Designing a minibinder against a Purpureocillium C6 transcription factor

The binder covers a patch of strands and neighbouring loops, carrying both hydrophobic and charged side chains, on a C6 transcription factor from Purpureocillium. All structures and outcomes here are computed predictions, untested by experiment.

Target sequence, possibly a single domain: MVEAREVDLDRSLTFSLFAQRGAFTGFHVDSPDATWVCLEWGLKLWIFATDTNESEMVKFTDEGDNWVPDSVIAIVLEPGDTLIMPSAQLLPHAVLTLADSRMTGGMFMDALRILESIEKLLWISIRPSVSNEPIPLQLLRGWSHLRKLFYDRNQSTTDRARFEKITGLLRENLSCQCAVSG

Starting binder: MKILILQFLDEDLNVLQSVDVEIPDSIDLSEFGDEIYEDPEKFEIFYPRIEVNEDGDLKVNIVIKKKD

This is the structural model for those sequences.
Amino acid sequence: MVEAREVDLDRSLTFSLFAQRGAFTGFHVDSPDATWVCLEWGLKLWIFATDTNESEMVKFTDEGDNWVPDSVIAIVLEPGDTLIMPSAQLLPHAVLTLADSRMTGGMFMDALRILESIEKLLWISIRPSVSNEPIPLQLLRGWSHLRKLFYDRNQSTTDRARFEKITGLLRENLSCQCAVSG
Amino acid sequence: MKILILQFLDEDLNVLQSVDVEIPDSIDLSEFGDEIYEDPEKFEIFYPRIEVNEDGDLKVNIVIKKKD
Repeated sequence: MVEAREVDLDRSLTFSLFAQRGAFTGFHVDSPDATWVCLEWGLKLWIFATDTNESEMVKFTDEGDNWVPDSVIAIVLEPGDTLIMPSAQLLPHAVLTLADSRMTGGMFMDALRILESIEKLLWISIRPSVSNEPIPLQLLRGWSHLRKLFYDRNQSTTDRARFEKITGLLRENLSCQCAVSG
Repeated sequence: MKILILQFLDEDLNVLQSVDVEIPDSIDLSEFGDEIYEDPEKFEIFYPRIEVNEDGDLKVNIVIKKKD
């Protein structure tokens, strides 16, 4: 609902999901960046890949949601628990629903980490197998707002040039991704 | 605290990865184990499987449909 330091990247920043017991979502990373979730009722297991290196990330890219990481941890979400998967961190995770569940969540980007976040997003943009959804085209429409937030907090000419370079590459990659399917 | 044993299996049921998950004692998943085998054909070639071992530990098996 309220995103104190978020950037509005599309119209579905918050969501509500129902999942039946036994539902499993294989390993993926969220796009566009960070996600918070709050379990309203039910029971879920959140499974994270840990200690990932470049070799593991290549396997992840090749295998997608069938990838089984070499090292994992897991936590149980109970009703009332809130999980925050932070901005600017590439965090592959899987989710198992242990009991019929309702979950609310939302997506955000930390205004203090914008440059790192869009670098992560650029990494995702050429690896469709690592995410469950295409990067939303509304990202391009919200870019002027994102630029304003970044420029208001960052006066470095070098960092601003880097922001614009990444933006250009993302536009190029997202245009190709959009042409593939509906 | 009690232990839930999380396992990832291939389609031949070989263990690909296993991790112990600490869960609160207040969580009771005993019913959960009984329902997963009721209709395995409902999920084409991939479904989680949940078992309770003879010691009362809960084991959660996730079958990954693709192999190397």

Every mutation is in the binder, and each design is built on and compared with the running best, initially the starting binder.

Problem: What follows from isoleucine 27 to leucine, in a loop, with isoleucine 62 to valine, in strand 5?

Solution: Predicted binding is essentially unchanged, and neither is kept. Leu27 holds target Leu43 but loses Glu78, while Val62 still meets target Phe24. Similar hydrophobic side chains seem tolerated.

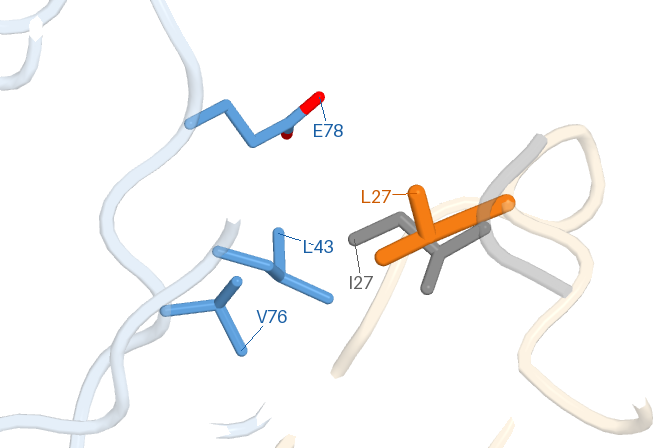
Isoleucine 27 to leucine near target Leu43, Val76 and Glu78, with the old side chain gray, the new orange and the target blue. Only one of the repeated predictions is pictured each time, with dashes for its possible hydrogen bonds; the text goes by what most predictions agree on, which may be fewer bonds.

Problem: How does phenylalanine 8 to tyrosine, in strand 1, fare with valine 19 to leucine, in strand 2?

Solution: The design underperforms in silico and is dropped. Phe8 sat among target Phe24, Phe27, Ile47 and Val68, and Val19 against target Val72. Both replacements are larger and might crowd these sites, but the binder's placement becomes uncertain.

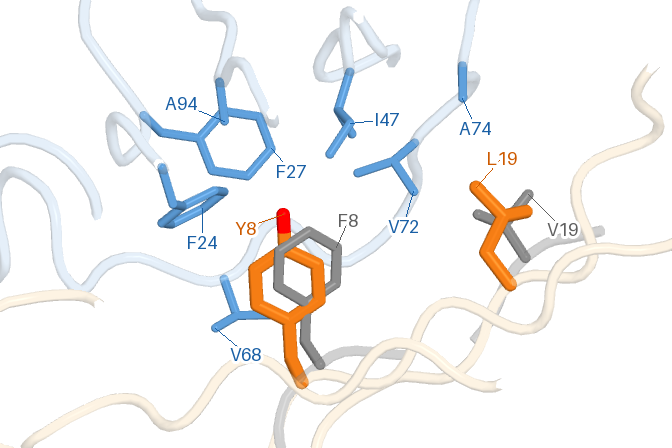
Phenylalanine 8 to tyrosine and valine 19 to leucine, with target Phe24, Phe27, Ile47, Val68 and Val72.

Problem: What about leucine 6 to isoleucine, in strand 1, with isoleucine 27 to arginine?

Solution: Predicted binding holds level, so the running best stays. Ile6 keeps target Ile47 but loses Leu45. Arg27 gives up target Leu43, which binder Phe32 picks up, and forms a salt bridge with target Glu78. Gains and losses may cancel.

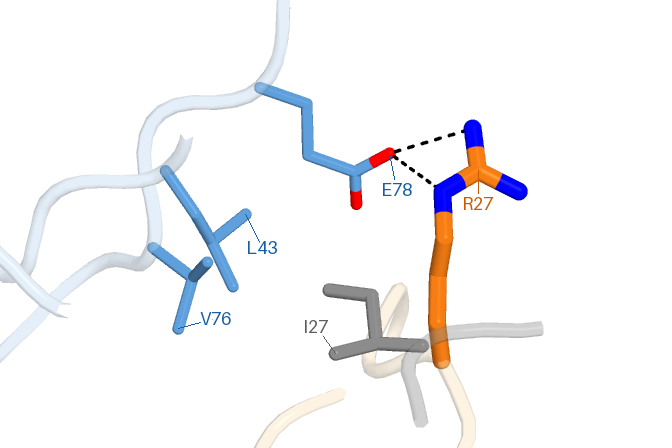
Isoleucine 27 to arginine beside target Leu43, Val76 and Glu78.

Problem: What comes of proline 24 to tyrosine with isoleucine 27 to lysine, in the same loop?

Solution: Predicted binding is sharply reduced, and no reliable placement emerges. Pro24 grazed target Glu78, and Ile27 lay against it and Leu43. Since arginine was tolerated at 27, positive charge alone is an unlikely explanation. Both are discarded.

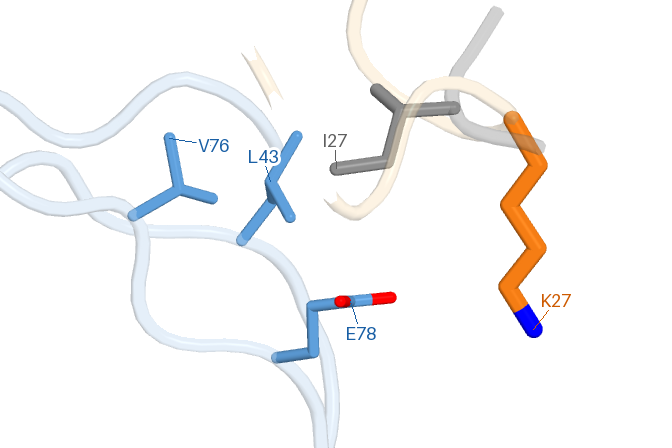
Isoleucine 27 to lysine, overlaid on the earlier pose near target Leu43 and Glu78.

Problem: What does aspartate 39 to asparagine do in strand 3?

Solution: It leaves predicted binding about the same and is not adopted. Neither the acid nor the neutral amide engages the target consistently. Elsewhere, binder Phe43 reaches target Gly22 and binder Lys66 pairs with target Glu63, without evident benefit.

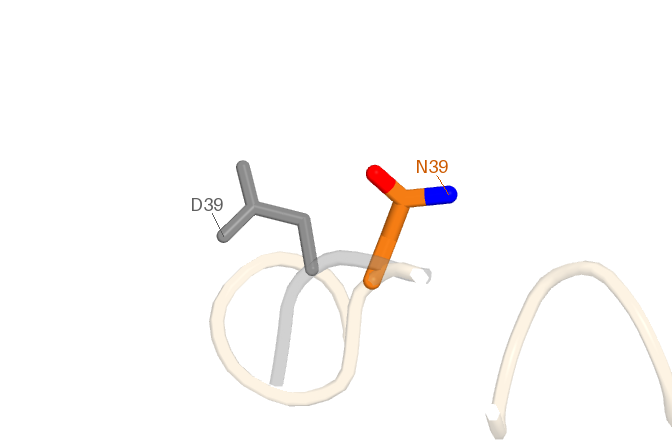
Aspartate 39 to asparagine, with no target residue near enough to draw.

Problem: How does leucine 4 to glutamate combine with phenylalanine 8 to tyrosine, both in strand 1?

Solution: The pair underperforms badly in silico and is rejected. Leu4 brushed target Leu45, and Phe8 filled its hydrophobic site. Adding a charge and a hydroxyl to this greasy face is plausibly costly, though the new arrangement is unresolved.

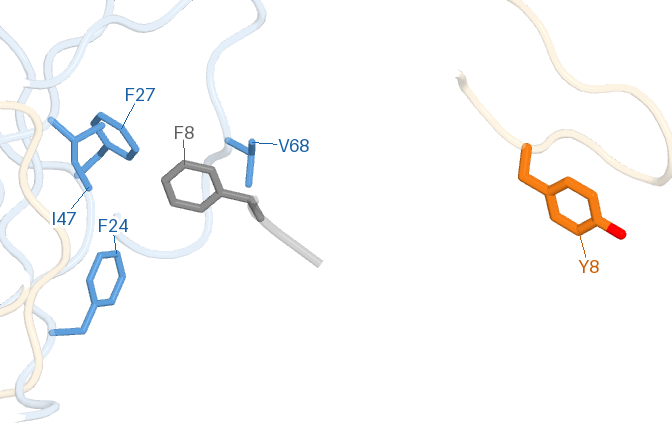
Phenylalanine 8 to tyrosine, overlaid on the earlier pose among target Phe24, Phe27, Ile47 and Val68.

Problem: What happens with phenylalanine 8 to isoleucine and, in strand 5, lysine 66 to methionine?

Solution: Predicted binding falls steeply, and the running best stands. The binder has no dependable position. Lys66 only skimmed target Asn66, so suspicion falls on losing the well-surrounded ring at 8, though the mutations are not separated.

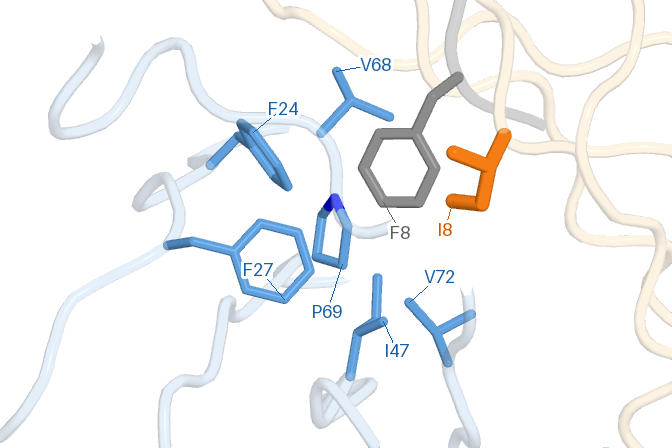
Phenylalanine 8 to isoleucine among target Phe24, Phe27, Ile47 and Val68.

Problem: What is the effect of glutamate 41 to serine, in a loop?

Solution: In silico it performs much like the running best and is set aside. Neither the long acid nor the short hydroxyl side chain makes lasting contact with the target.

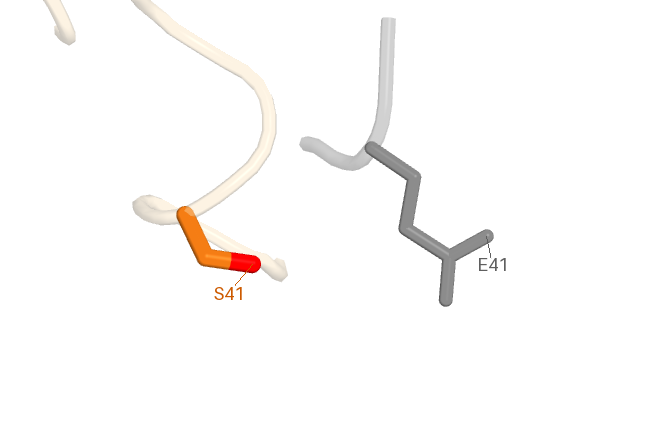
Glutamate 41 to serine, with the old binder overlaid on the new pose and no target residue close by.

Problem: What does phenylalanine 8 to tyrosine do alone?

Solution: It reduces predicted binding, leaves the pose uncertain and is dropped. The only addition is a hydroxyl, which probably lacks room or a hydrogen-bond partner among target Phe24, Phe27, Ile47 and Val68.

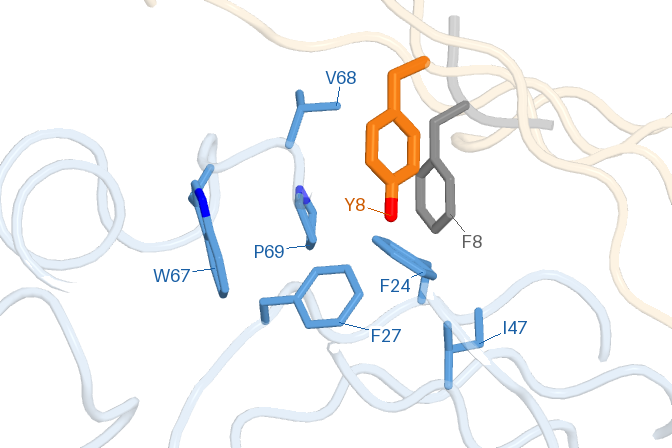
Phenylalanine 8 to tyrosine with target Phe24, Phe27, Ile47, Trp67 and Val68.

Problem: What results from proline 24 to serine, aspartate 39 to asparagine and, in strand 4, glutamate 44 to tyrosine and isoleucine 45 to valine?

Solution: Predicted binding is improved, and all four enter the running best. Val45 meets target Phe24, which Ile45 did not, and binder Tyr47 settles against target Gly22. Ser24 grazes target Glu78 as proline did, while positions 39 and 44 remain unengaged. Closer packing by strand 4 may help, but no single mutation can be credited.

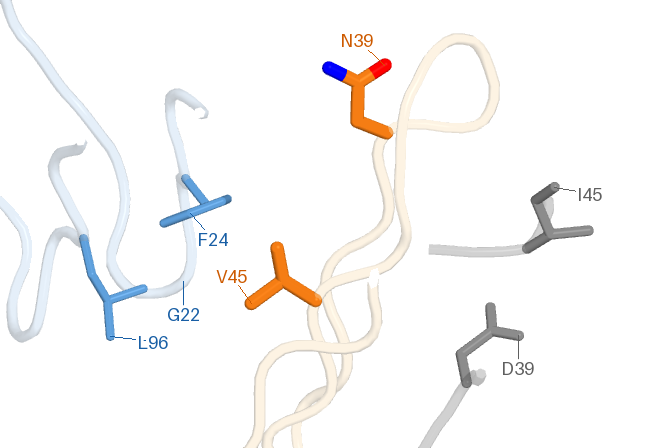
Isoleucine 45 to valine and aspartate 39 to asparagine near target Gly22, Phe24 and Leu96, with the old binder overlaid on the new pose.

Problem: How does isoleucine 27 to serine fare with isoleucine 62 to tryptophan?

Solution: This design greatly underperforms in silico and is discarded. Serine may be too short to cover target Leu43, and tryptophan too bulky beside target Phe24. Without a trustworthy pose, both explanations are tentative.

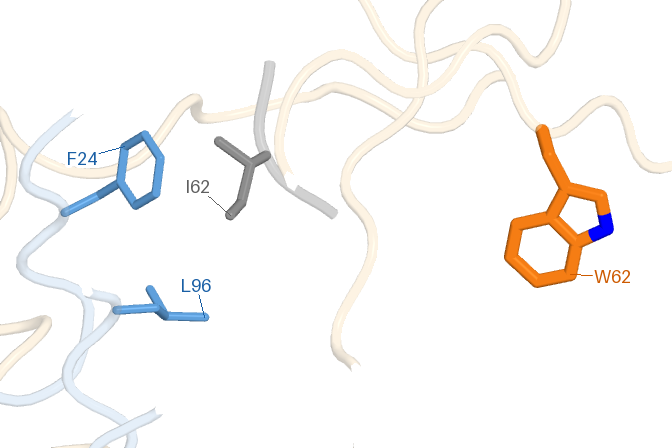
Isoleucine 62 to tryptophan, overlaid on the earlier pose near target Phe24 and Leu96.

Problem: What about leucine 6 to tryptophan, phenylalanine 32 to lysine in a loop, tyrosine 47 to lysine in strand 4, and lysine 66 to glutamate?

Solution: Predicted binding is heavily reduced, and none is retained. Leu6 touched target Leu45 and Ile47, Phe32 covered target Leu98, and Tyr47 met target Leu96 and hydrogen-bonded to the Gly22 backbone. Lys66 was peripheral. Extra bulk and charges replacing rings probably suit these hydrophobic sites poorly, though the new placement is unclear.

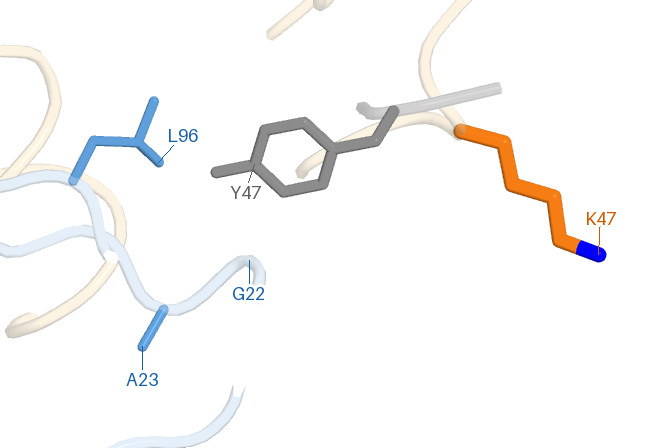
Tyrosine 47 to lysine, overlaid on the earlier pose near target Gly22, Ala23 and Leu96.

Problem: What follows from phenylalanine 8 to isoleucine with lysine 42 to aspartate, in a loop?

Solution: Predicted binding drops far, and the design is rejected. The binder sits differently, with Ile8 out of the hydrophobic site. Asp42 loses lysine's salt bridge to target Asp65 and could repel it. Either mutation may contribute.

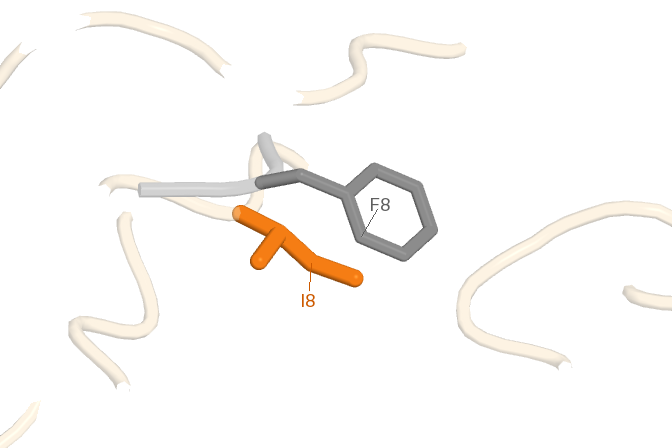
Phenylalanine 8 to isoleucine, with the old binder overlaid on the new pose and no target residue close by.

Problem: What comes of asparagine 39 to threonine with the loop mutations glutamate 31 to leucine, phenylalanine 43 to lysine and glutamate 54 to serine?

Solution: The combination underperforms in silico and is not kept. Leu31 preserves a backbone hydrogen bond to target Arg21, and positions 39 and 54 stay unengaged. Lys43 loses the ring's contact with target Phe24, and as the binder shifts, its Tyr47 leaves target Gly22. New contacts from binder Phe46 and Pro48 apparently do not compensate.

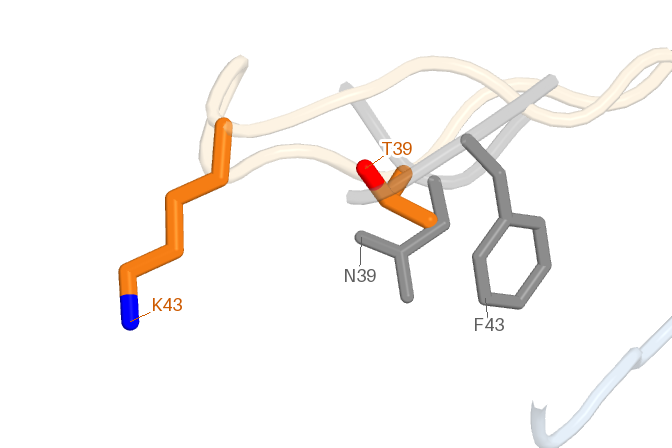
Phenylalanine 43 to lysine and asparagine 39 to threonine, with the old binder overlaid on the new pose and no target residue close by.

Problem: What does leucine 16 to valine do in strand 2?

Solution: It strongly reduces predicted binding and is dropped. Val16 still touches target Val68, but binder Lys42, Phe43 and Tyr47 lose contacts, while Phe32 gains one. The shorter side chain may seat the binder differently, although the local contact does not explain so large a loss.

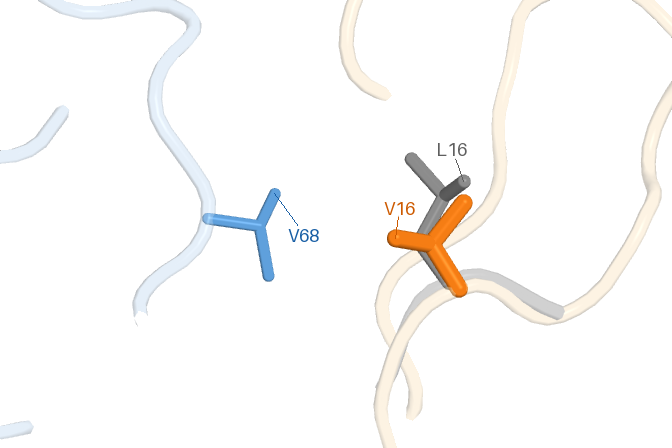
Leucine 16 to valine beside target Val68.

Problem: What happens with leucine 4 to arginine, glutamate 22 to glycine in strand 2, tyrosine 37 to tryptophan in strand 3, and tyrosine 47 to isoleucine?

Solution: Predicted binding is reduced, so the running best remains. The binder adopts another pose, and positions 4 and 22 lose faint contacts. Trp37 keeps target Arg21 and trades Gly22 for Leu98 and Ala99. Ile47, lacking tyrosine's ring and hydroxyl, loses target Gly22 and Leu96. The individual effects cannot be separated.

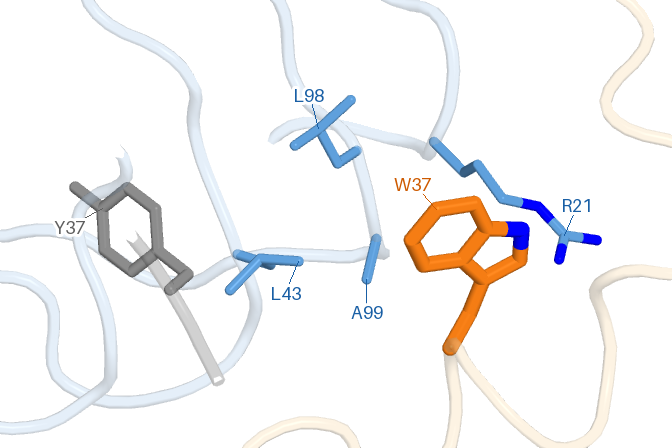
Tyrosine 37 to tryptophan near target Arg21, Leu98 and Ala99, with the old binder overlaid on the new pose.

Problem: How does glutamate 41 to serine fare on the present running best?

Solution: It outperforms by a wide margin in silico and is carried forward. Ser41 hydrogen-bonds to target Asp65, which glutamate would tend to repel. The binder shifts, its Lys42 releasing Asp65 and its Asn39 bonding to the target Gly22 backbone. This mutation made no difference earlier, so its benefit appears to depend on the mutations adopted since.

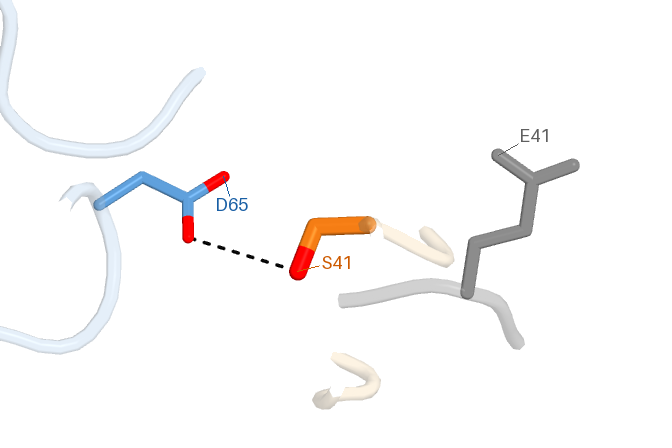
Glutamate 41 to serine beside target Asp65.

Problem: What about phenylalanine 43 to aspartate with aspartate 57 to glutamine, in strand 5?

Solution: Predicted binding is improved, and both are kept. Neither position holds the target before or after, Phe43 having already left target Phe24. Elsewhere, binder Ser26 and Tyr44 gain hydrogen bonds to target Glu78 and Asn66 respectively, and binder Ile50 reaches target Leu96, while binder Glu35 loses its salt bridge to target Arg21. The benefit seems indirect.

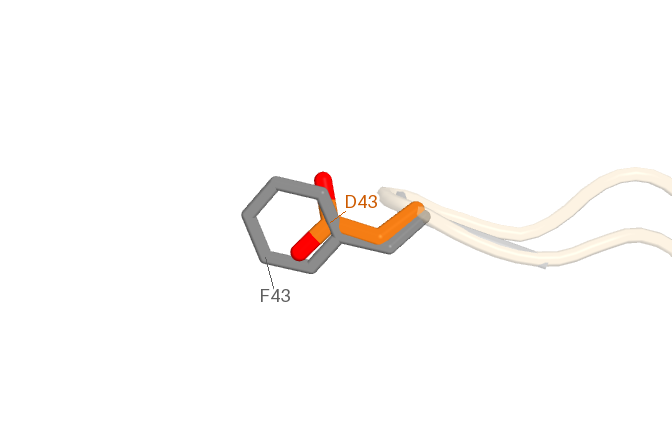
Phenylalanine 43 to aspartate, with no target residue near enough to draw.

This last design is the overall best, far outperforming the start in silico with a confidently modelled interface. It carries Ser24, Asn39, Ser41, Asp43, Tyr44, Val45 and Gln57.

Final binder: MKILILQFLDEDLNVLQSVDVEISDSIDLSEFGDEIYENPSKDYVFYPRIEVNEDGQLKVNIVIKKKD

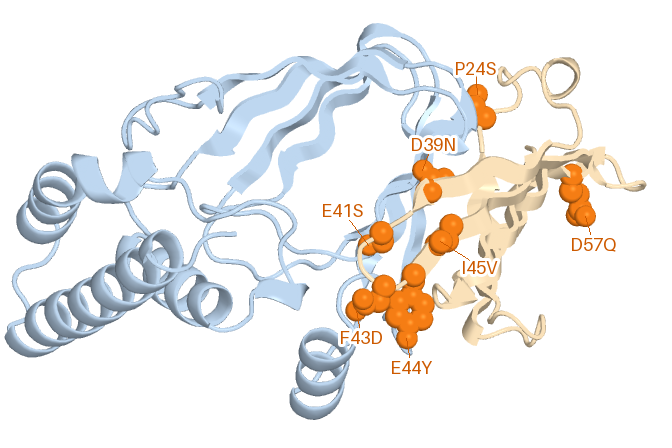
The final complex, with the target pale blue, the binder pale orange and the mutated side chains as orange spheres.

What does this target want? The predictions favor a hydrophobic centre, with binder Phe8 among target Phe24, Phe27, Ile47 and Val68, and binder Leu16 against Val68. Medium aliphatic side chains at binder positions 6, 19, 27 and 62 support it, though 27 also tolerates arginine. Binder Phe46 adds a ring against target Phe24, while Phe32 and Ile50 cover target Leu98.

At the edges, the predictions favor neutral hydrogen-bonding side chains: binder Gln17 and Asn39 to the target backbone, Ser41 to target Asp65, and Tyr44 to target Asn66. They argue against tyrosine at binder position 8 and valine at 16. Less certainly, since these mutations came in combinations, they discourage isoleucine at 8, tryptophan at 6 or 62, charges at 4 or 32, and replacing Tyr47.